Engineer: Which surface does this nanobody cover on its target, a virulence protein from Bacteroidales?

The target sequence is MKREIIHITEDGRIVIPAVHSDKIRMDEAELVGLFNVVAPTLRAAKRRIYKLGILQPFTAEQRIPLKEGYQVVYNLEMIFALAFQINTYPAQQLREYIISRLFQSEKSMVICMMNGNHKSYLKC

The starting nanobody is QVQLQESGGGLVQAGGSLRLSCAASGNTISDFAVGWYRQAPGKEREFVAGIYGGNTYYADSVKGRFTISRDNAKNTVYLQMNSLKPEDTAVYYCAATDTDRGKQYWGQGTQVTVSS

The two are predicted to dock like this:
Amino acid sequence: MKREIIHITEDGRIVIPAVHSDKIRMDEAELVGLFNVVAPTLRAAKRRIYKLGILQPFTAEQRIPLKEGYQVVYNLEMIFALAFQINTYPAQQLREYIISRLFQSEKSMVICMMNGNHKSYLKC
Amino acid sequence: QVQLQESGGGLVQAGGSLRLSCAASGNTISDFAVGWYRQAPGKEREFVAGIYGGNTYYADSVKGRFTISRDNAKNTVYLQMNSLKPEDTAVYYCAATDTDRGKQYWGQGTQVTVSS
């Protein structure tokens, strides 16, 4: 399966591919490069996310078979969670981008919450 | 070092039930994130069900039919599969993740075949 990554160009811009979100999968080395950290720092952030129960390994990680062994990749939700756990300039830029995209709408955003069948979400 | 061994797979008619077991040895997995995955021929491995932190999680395709549970005294995680469909035919894998150390362990898989 083809996968896409978020990366930094030589001139310092972050590129988010124009693809469906489920196509974005990044391995540890790619995340190290994106966030400008060392691998132990990335792993510590991942452990914090799992320890807090924000995400779970069985949904955030995927093993992709290689000729010899496996490659572990992380979905977009984990990539964004890491951006909020890591204190680097690329992580800050990614956080600011996410926030700005949400607040470009002319209308209020409605998020449907299916827990408890609450009628306040009728537009869903 | 943890070793995982799946068992309980086999051939079953559509509408039937199977119970898979994932037995761990070498260390306890009571605090690990434990998941069941499946892979059908020609398809990517997909998440089926998981148990972590007192909570259970299910893929939409199995919700209401499959139940994951844990018996810490036996160091074993179970997947009860009811109302089986031919689409459930796959090799089922157990994986356990030590979230404190970032180490993941996989079983060898067990074949489940659902005949129509």
């Amino acid at each position: 399966m083809k996968r896409e990554i978020i990366h930094i160009t030589e001139d310092g811009r972050i590129v988010i591919p124009a693809v469906h979100s489920d196509k974005i999968r990044m391995d540890e080395a790619e995340l190290v490069g994106l966030f400008n950290v060392v691998a132990p720092t990335l792993r510590a952030a991942k452990r914090r996310i799992y320890k807090l129960g924000i995400l779970q390994p069985f949904t955030a990680e995927q093993r992709i078979p290689l000729k010899e062994g496996y490659q572990v990749v992380y979905n977009l939700e984990m990539i964004f969670a890491l951006a909020f756990q890591i204190n680097t300039y690329p992580a800050q830029q990614l956080r600011e981008y996410i926030i700005s995209r949400l607040f470009q709408s002319e209308k209020s955003m409605v998020i449907c919450m299916m827990n408890g069948n609450h009628k306040s979400y009728l537009k869903c | 070092q943890v070793q995982l061994q799946e068992s309980g797979g086999g051939l079953v008619q559509a509408g039937g039930s199977l119970r898979l077991s994932c037995a761990a040895s070498g260390n306890t997995i009571s605090d690990f994130a434990v998941g069941w995955y499946r892979q059908a021929p020609g398809k990517e491995r997909e998440f089926v069900a998981g148990i972590y932190g007192g909570n259970t999680y299910y893929a939409d395709s199995v919700k209401g039919r499959f139940t994951i549970s844990r018996d810490n005294a036996k160091n074993t995680v179970y997947l009860q599969m009811n109302s089986l469909k031919p689409e459930d035919t796959a090799v089922y894998y157990c994986a356990a993740t030590d979230t404190d150390r970032g180490k993941q362990y996989w079983g060898q898989g067990t074949q489940v075949t659902v005949s129509s």

Analyst: It covers a loop bearing Pro57 and Phe58, a helical stretch with Tyr50 and the basic Arg43, Lys46, Arg47 and Lys51, and strands carrying Arg63 and Tyr70. Numbering is sequential along each chain, with no antibody scheme. All structures and binding effects here are computed, not measured.

Engineer: What does aspartate in place of Gly53, in the binder's CDR2, do?

Analyst: The glycine has no lasting contact with the target. The mutation is predicted to diminish binding, so the starting design remains the reference, our best so far. No reliable pose emerges, and the contacts offer no explanation.

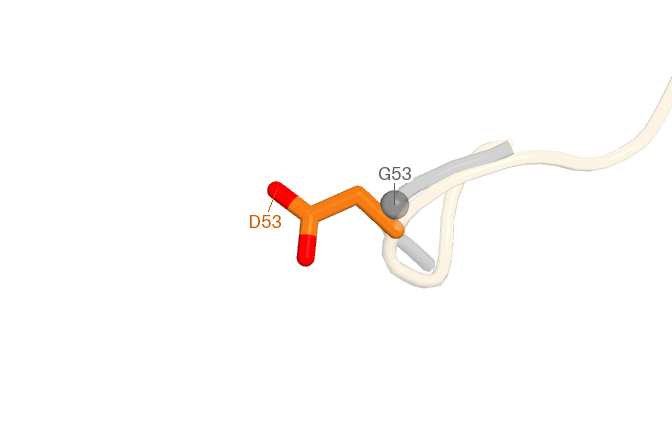
Aspartate in place of Gly53, with old side chains gray, new ones orange and target residues blue, though none is near enough to appear here. In every panel, a dashed line is a polar contact in that particular model; some don't hold up in repeat predictions, and the text doesn't count them.

Engineer: And arginine in place of neighboring Tyr52?

Analyst: The tyrosine rests against target Tyr50 and Phe58 and hydrogen-bonds to the Tyr50 backbone. Arginine is predicted to destabilize the complex greatly. The candidate cannot be placed with confidence, perhaps because a flexible, charged chain substitutes poorly for a ring among aromatic neighbors.

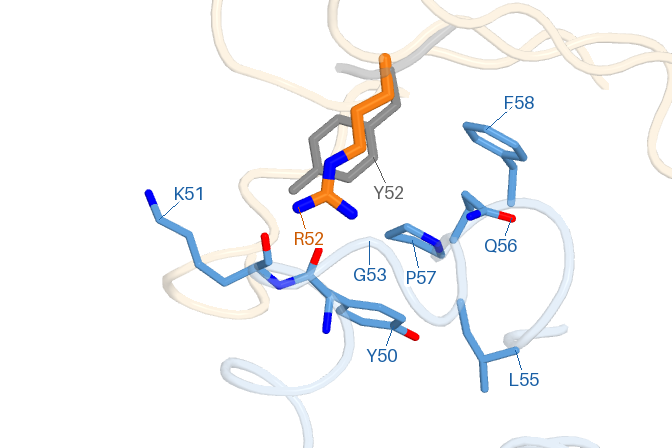
Arginine in place of Tyr52, overlaid on the reference pose near target Tyr50, Pro57 and Phe58.

Engineer: What about leucine in place of Gly50, also in CDR2?

Analyst: This glycine only grazes target Phe58. Leucine is predicted to diminish binding sharply and leaves the pose uncertain. It may fill space that the target's ring needs.

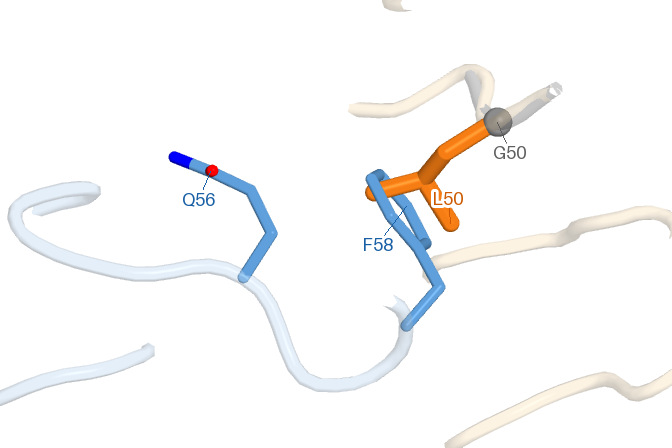
Leucine in place of Gly50, overlaid on the reference pose beside target Gln56 and Phe58.

Engineer: In CDR3, how does valine fare in place of Thr99?

Analyst: The threonine lies against target Tyr50 and Pro57. Valine is predicted to boost binding, and this candidate becomes the reference. Val99 keeps both contacts and adds a backbone hydrogen bond to target Lys46. Trading a hydroxyl for a methyl plausibly suits those two rings.

The pose also shifts: binder Asp100 gains a salt bridge to target Arg47, binder Gly102 a backbone hydrogen bond to target Arg63, and binder Tyr52 contact with target Pro57. In exchange, the binder loses the Tyr52 hydrogen bond and packing by Tyr37 and Thr97.

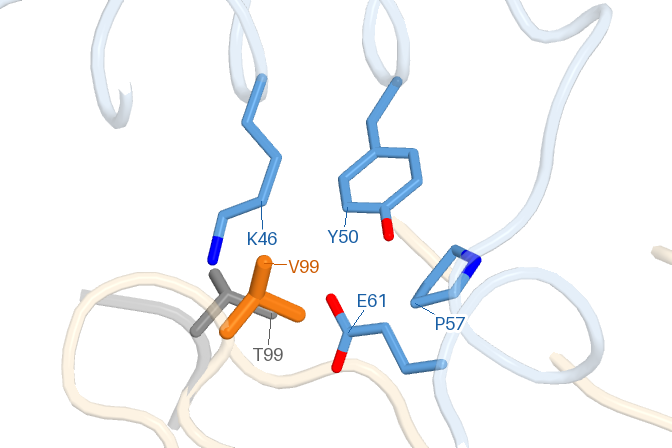
Valine in place of Thr99 near target Lys46, Tyr50 and Pro57, with the old binder superimposed.

Engineer: With Val99 present, what does arginine do in place of Tyr52?

Analyst: The tyrosine now touches target Tyr50, Pro57 and Phe58. The mutation is predicted to destabilize the complex. In a different pose, arginine contacts target Phe58 and hydrogen-bonds to its backbone and that of Glu61. Those bonds apparently do not repay the lost ring packing.

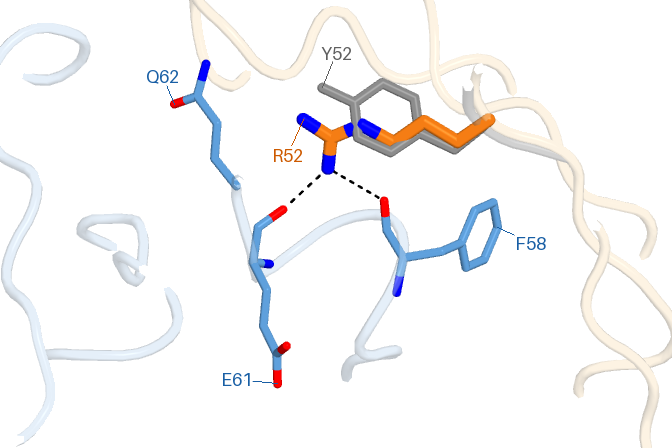
Arginine in place of Tyr52 near target Phe58, Glu61 and Gln62, with the old binder superimposed.

Engineer: How about isoleucine in place of Gly35, in CDR1?

Analyst: That glycine just brushes target Phe58. Binding is predicted to diminish greatly, and no dependable pose appears. The branched side chain may crowd the phenylalanine.

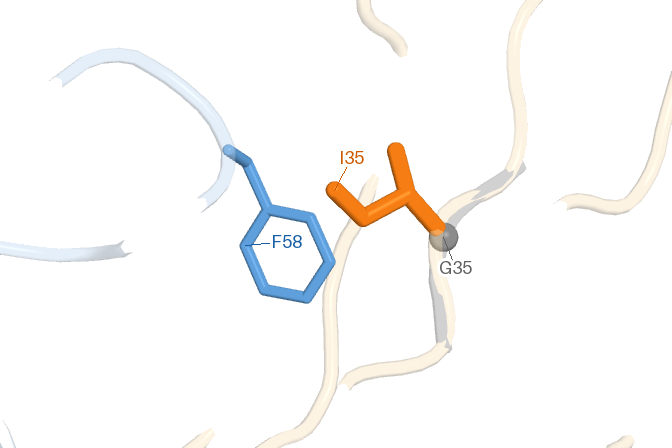
Isoleucine in place of Gly35, overlaid on the reference pose beside target Phe58.

Engineer: And alanine in place of the binder's Gly50?

Analyst: The glycine still sits at the edge of target Phe58. Even one added methyl is predicted to destabilize the complex severely, leaving the pose unresolved. Together with leucine, this suggests either no room for a side chain or a backbone shape that needs glycine.

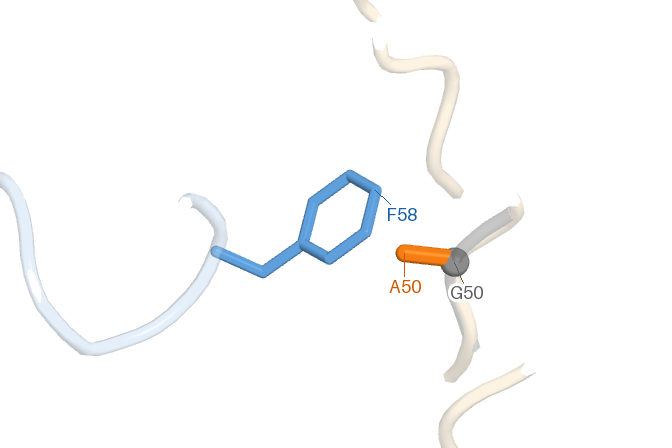
Alanine in place of Gly50, overlaid on the reference pose beside target Phe58.

Engineer: What happens with glutamate in place of Tyr57 and serine in place of Asp100?

Analyst: Tyr57, in CDR2, leans on target Gln56 and Phe58, while Asp100, in CDR3, pairs with target Arg47. Together the mutations are predicted to diminish binding steeply. There is no trustworthy pose; losing the ring, the salt bridge or both could be responsible.

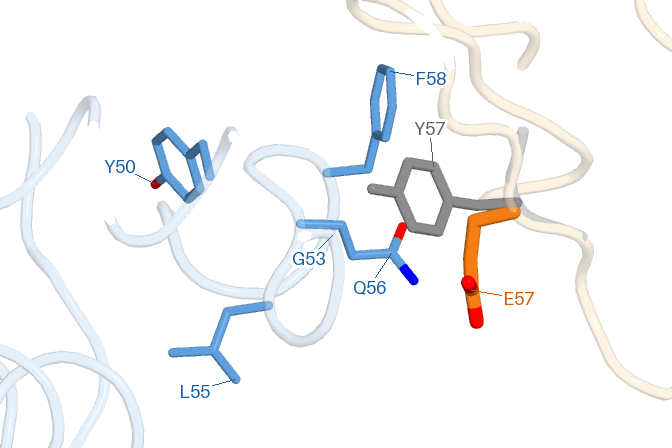
Glutamate in place of Tyr57, overlaid on the reference pose near target Gly53, Gln56 and Phe58.

Engineer: What does leucine do in place of Gly35?

Analyst: The reference has only a glancing contact with target Phe58 there. Leucine is predicted to destabilize the complex greatly. Like isoleucine, it yields no clear pose, suggesting that bulk matters more than where the chain branches.

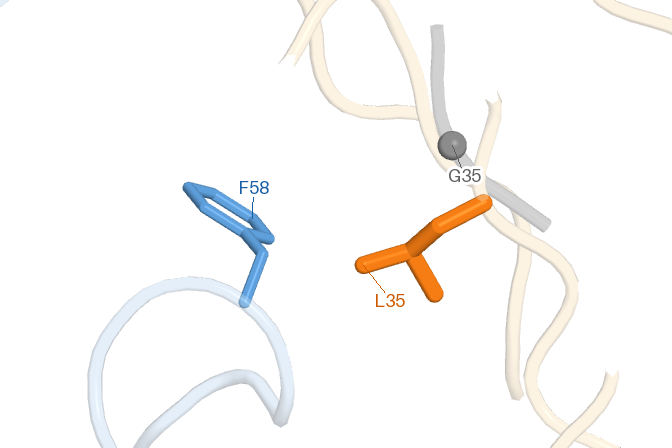
Leucine in place of Gly35, beside target Phe58.

Engineer: And leucines in place of both Tyr57 and Gly102?

Analyst: Tyr57 covers target Gln56 and Phe58, and the backbone of Gly102, in CDR3, bonds to target Arg63. Predicted binding is essentially unchanged, so the reference stays. Leu57 only skims the target loop, while Leu102 meets target Val72 and makes a backbone hydrogen bond to target Tyr70. Binder Thr56 gains a bond to target Gln56, and binder Tyr52 leaves Phe58. The gains and losses may cancel.

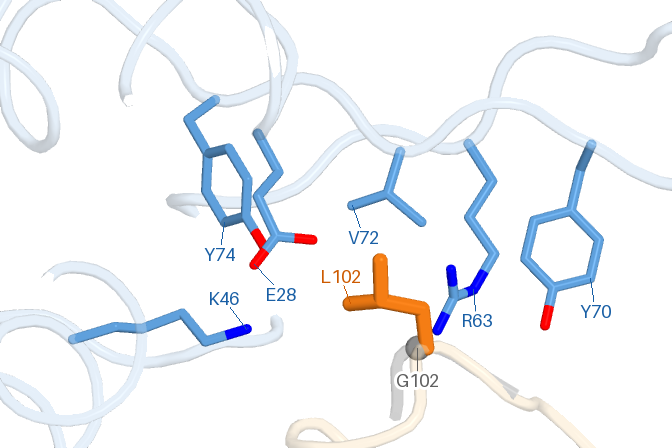
Leucine in place of Gly102, near target Arg63, Tyr70 and Val72.

Engineer: What about leucine in place of Ala33, in CDR1?

Analyst: Alanine nestles against target Pro57 and Phe58. The mutation is predicted to diminish binding. Leucine touches the same pair, but binder Tyr52 loses both and Val99 loses Pro57, so the larger chain probably displaces its neighbors.

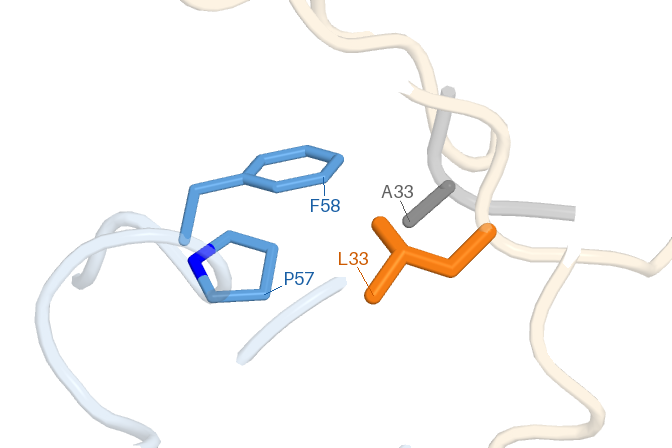
Leucine in place of Ala33, beside target Pro57 and Phe58.

Engineer: How does a candidate fare with leucine in place of Tyr52 and tyrosine in place of Asp100?

Analyst: Tyr52 spans target Tyr50, Pro57 and Phe58, and Asp100 forms the salt bridge to target Arg47. The pair is predicted to destabilize the complex severely, with no credible pose. Both an aromatic contact and a charge pairing are removed, and either might matter.

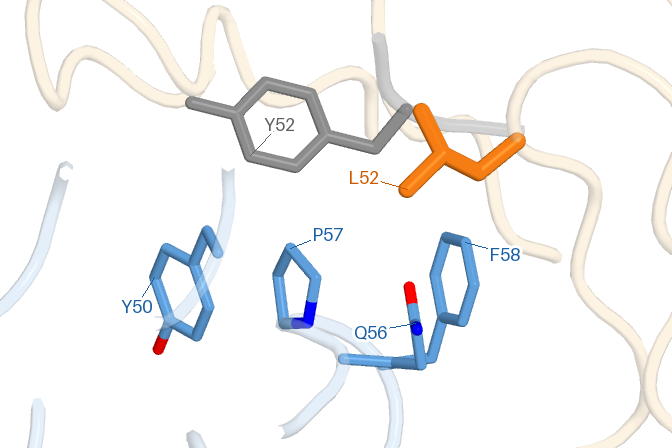
Leucine in place of Tyr52, near target Tyr50, Pro57 and Phe58.

Engineer: And aspartate in place of Gly53 with arginine in place of Gly54?

Analyst: Neither CDR2 glycine touches the target steadily. This combination is predicted to boost binding greatly and becomes the reference, retaining Val99. Asp53 settles against target Lys51, while Arg54 finds no steady partner. Binder Asn55 gains contact with target Gly53, and binder Asp100 a backbone hydrogen bond to target Arg43, though Tyr52 loses target Phe58.

Aspartate may suit the nearby positive charge, and replacing two glycines may stiffen the loop. Yet aspartate alone is predicted to diminish binding in the starting design, and arginine is never tried alone, so neither can take the credit.

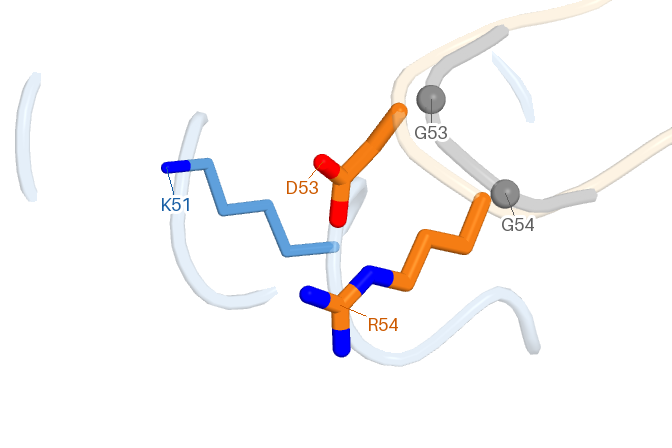
Aspartate in place of Gly53 and arginine in place of Gly54, with target Lys51.

Engineer: What do aspartates do in place of Thr97 and Gly102, in CDR3?

Analyst: Thr97 lightly touches target Arg63, and the Gly102 backbone bonds to target Arg63 and Tyr70. The mutations are predicted to diminish binding sharply. In a shifted pose, Asp102 forms salt bridges with target Arg43 and Lys46 but approaches Glu28, while Asp97 meets target Pro57 close to Glu61. Binder Tyr52 and Asp53 lose their previous packing. Repulsion from the two glutamates and the disturbed fit probably outweigh the new bridges.

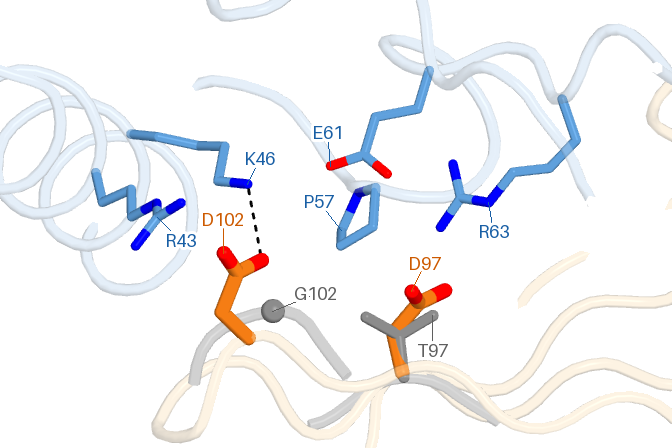
Aspartates in place of Thr97 and Gly102 near target Arg43, Lys46, Glu61 and Arg63, with the old binder superimposed.

Engineer: How about leucines in place of Ala33 and Ile51?

Analyst: Ala33 sits against target Pro57 and Phe58, and Ile51, in CDR2, grazes Phe58. These mutations are predicted to destabilize the complex greatly. Both leucines keep those contacts, but despite some gains elsewhere, binder Tyr52 and Val99 lose target Pro57, and binder Tyr57 loses a hydrogen bond to target Gly53. This resembles the apparent crowding by Leu33 alone, although Leu51 may contribute.

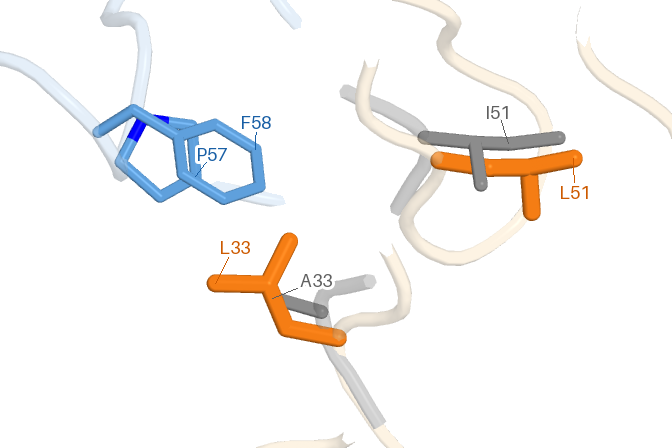
Leucines in place of Ala33 and Ile51, beside target Pro57 and Phe58.

Engineer: And asparagine in place of Gly35?

Analyst: The glycine again makes only faint contact with target Phe58. Binding is predicted to diminish. Asparagine scarcely reaches the ring either, and nearby contacts rearrange: binder Tyr37 gains Phe58, Ala33 loses it, and Tyr52 loses target Pro57. Since polar and nonpolar replacements both fare worse, limited space is the likelier cause.

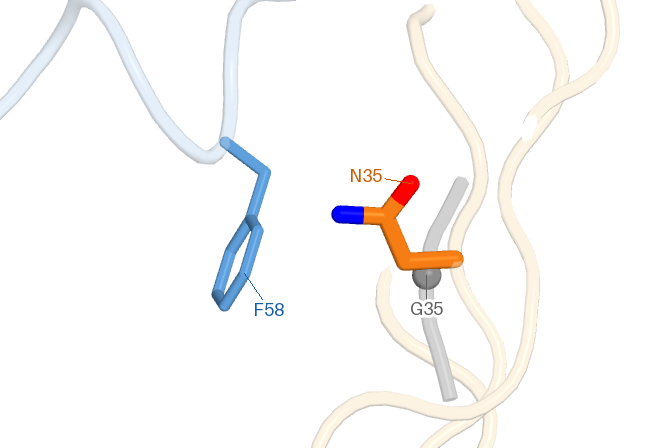
Asparagine in place of Gly35, beside target Phe58.

Engineer: What does glutamine do in place of Asp100?

Analyst: The aspartate lies against target Arg47 in a salt bridge, and its backbone bonds to target Arg43. Glutamine is predicted to destabilize the complex severely. No convincing pose remains, which suggests that this basic helix needs a negatively charged partner.

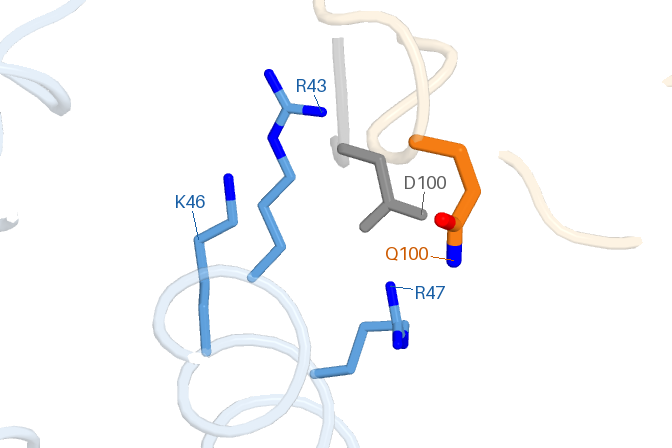
Glutamine in place of Asp100, overlaid on the reference pose near target Arg43, Lys46 and Arg47.

Engineer: Which candidate comes out best overall?

Analyst: The one with valine in place of Thr99, aspartate in place of Gly53 and arginine in place of Gly54. Together these are predicted to stabilize the complex greatly relative to the start, with a confidently modelled interface.

Its sequence is QVQLQESGGGLVQAGGSLRLSCAASGNTISDFAVGWYRQAPGKEREFVAGIYDRNTYYADSVKGRFTISRDNAKNTVYLQMNSLKPEDTAVYYCAATDVDRGKQYWGQGTQVTVSS

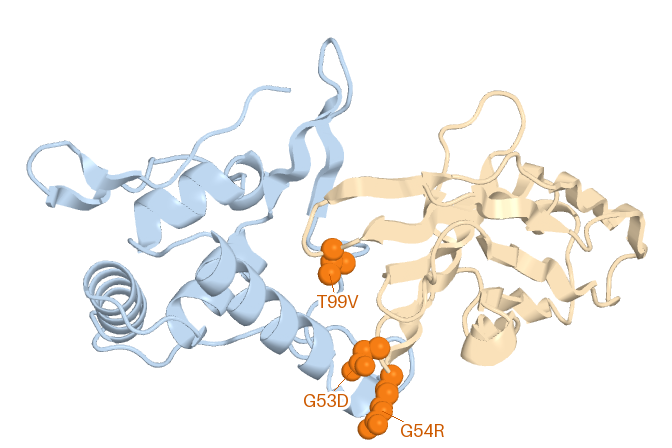
The whole final complex, with the target pale blue, the binder pale orange and the mutated side chains as orange spheres.

Engineer: So what does this target want from a binder?

Analyst: The predictions favor close packing around target Tyr50, Pro57 and Phe58, supplied by the binder's aromatic Phe47, Tyr52 and Tyr57, small Ala33 and compact, nonpolar Val99. They favor an acidic binder Asp100 facing target Arg47, and Asp53 paired with Arg54 near target Lys51. The backbones of binder Gly102 and Gln104 hold the target's strands.

They disfavor side chains at binder positions 35 and 50, extra bulk at 33, arginine at 52, a neutral residue at 100, and paired acids at 97 and 102, where the target has negative charges of its own.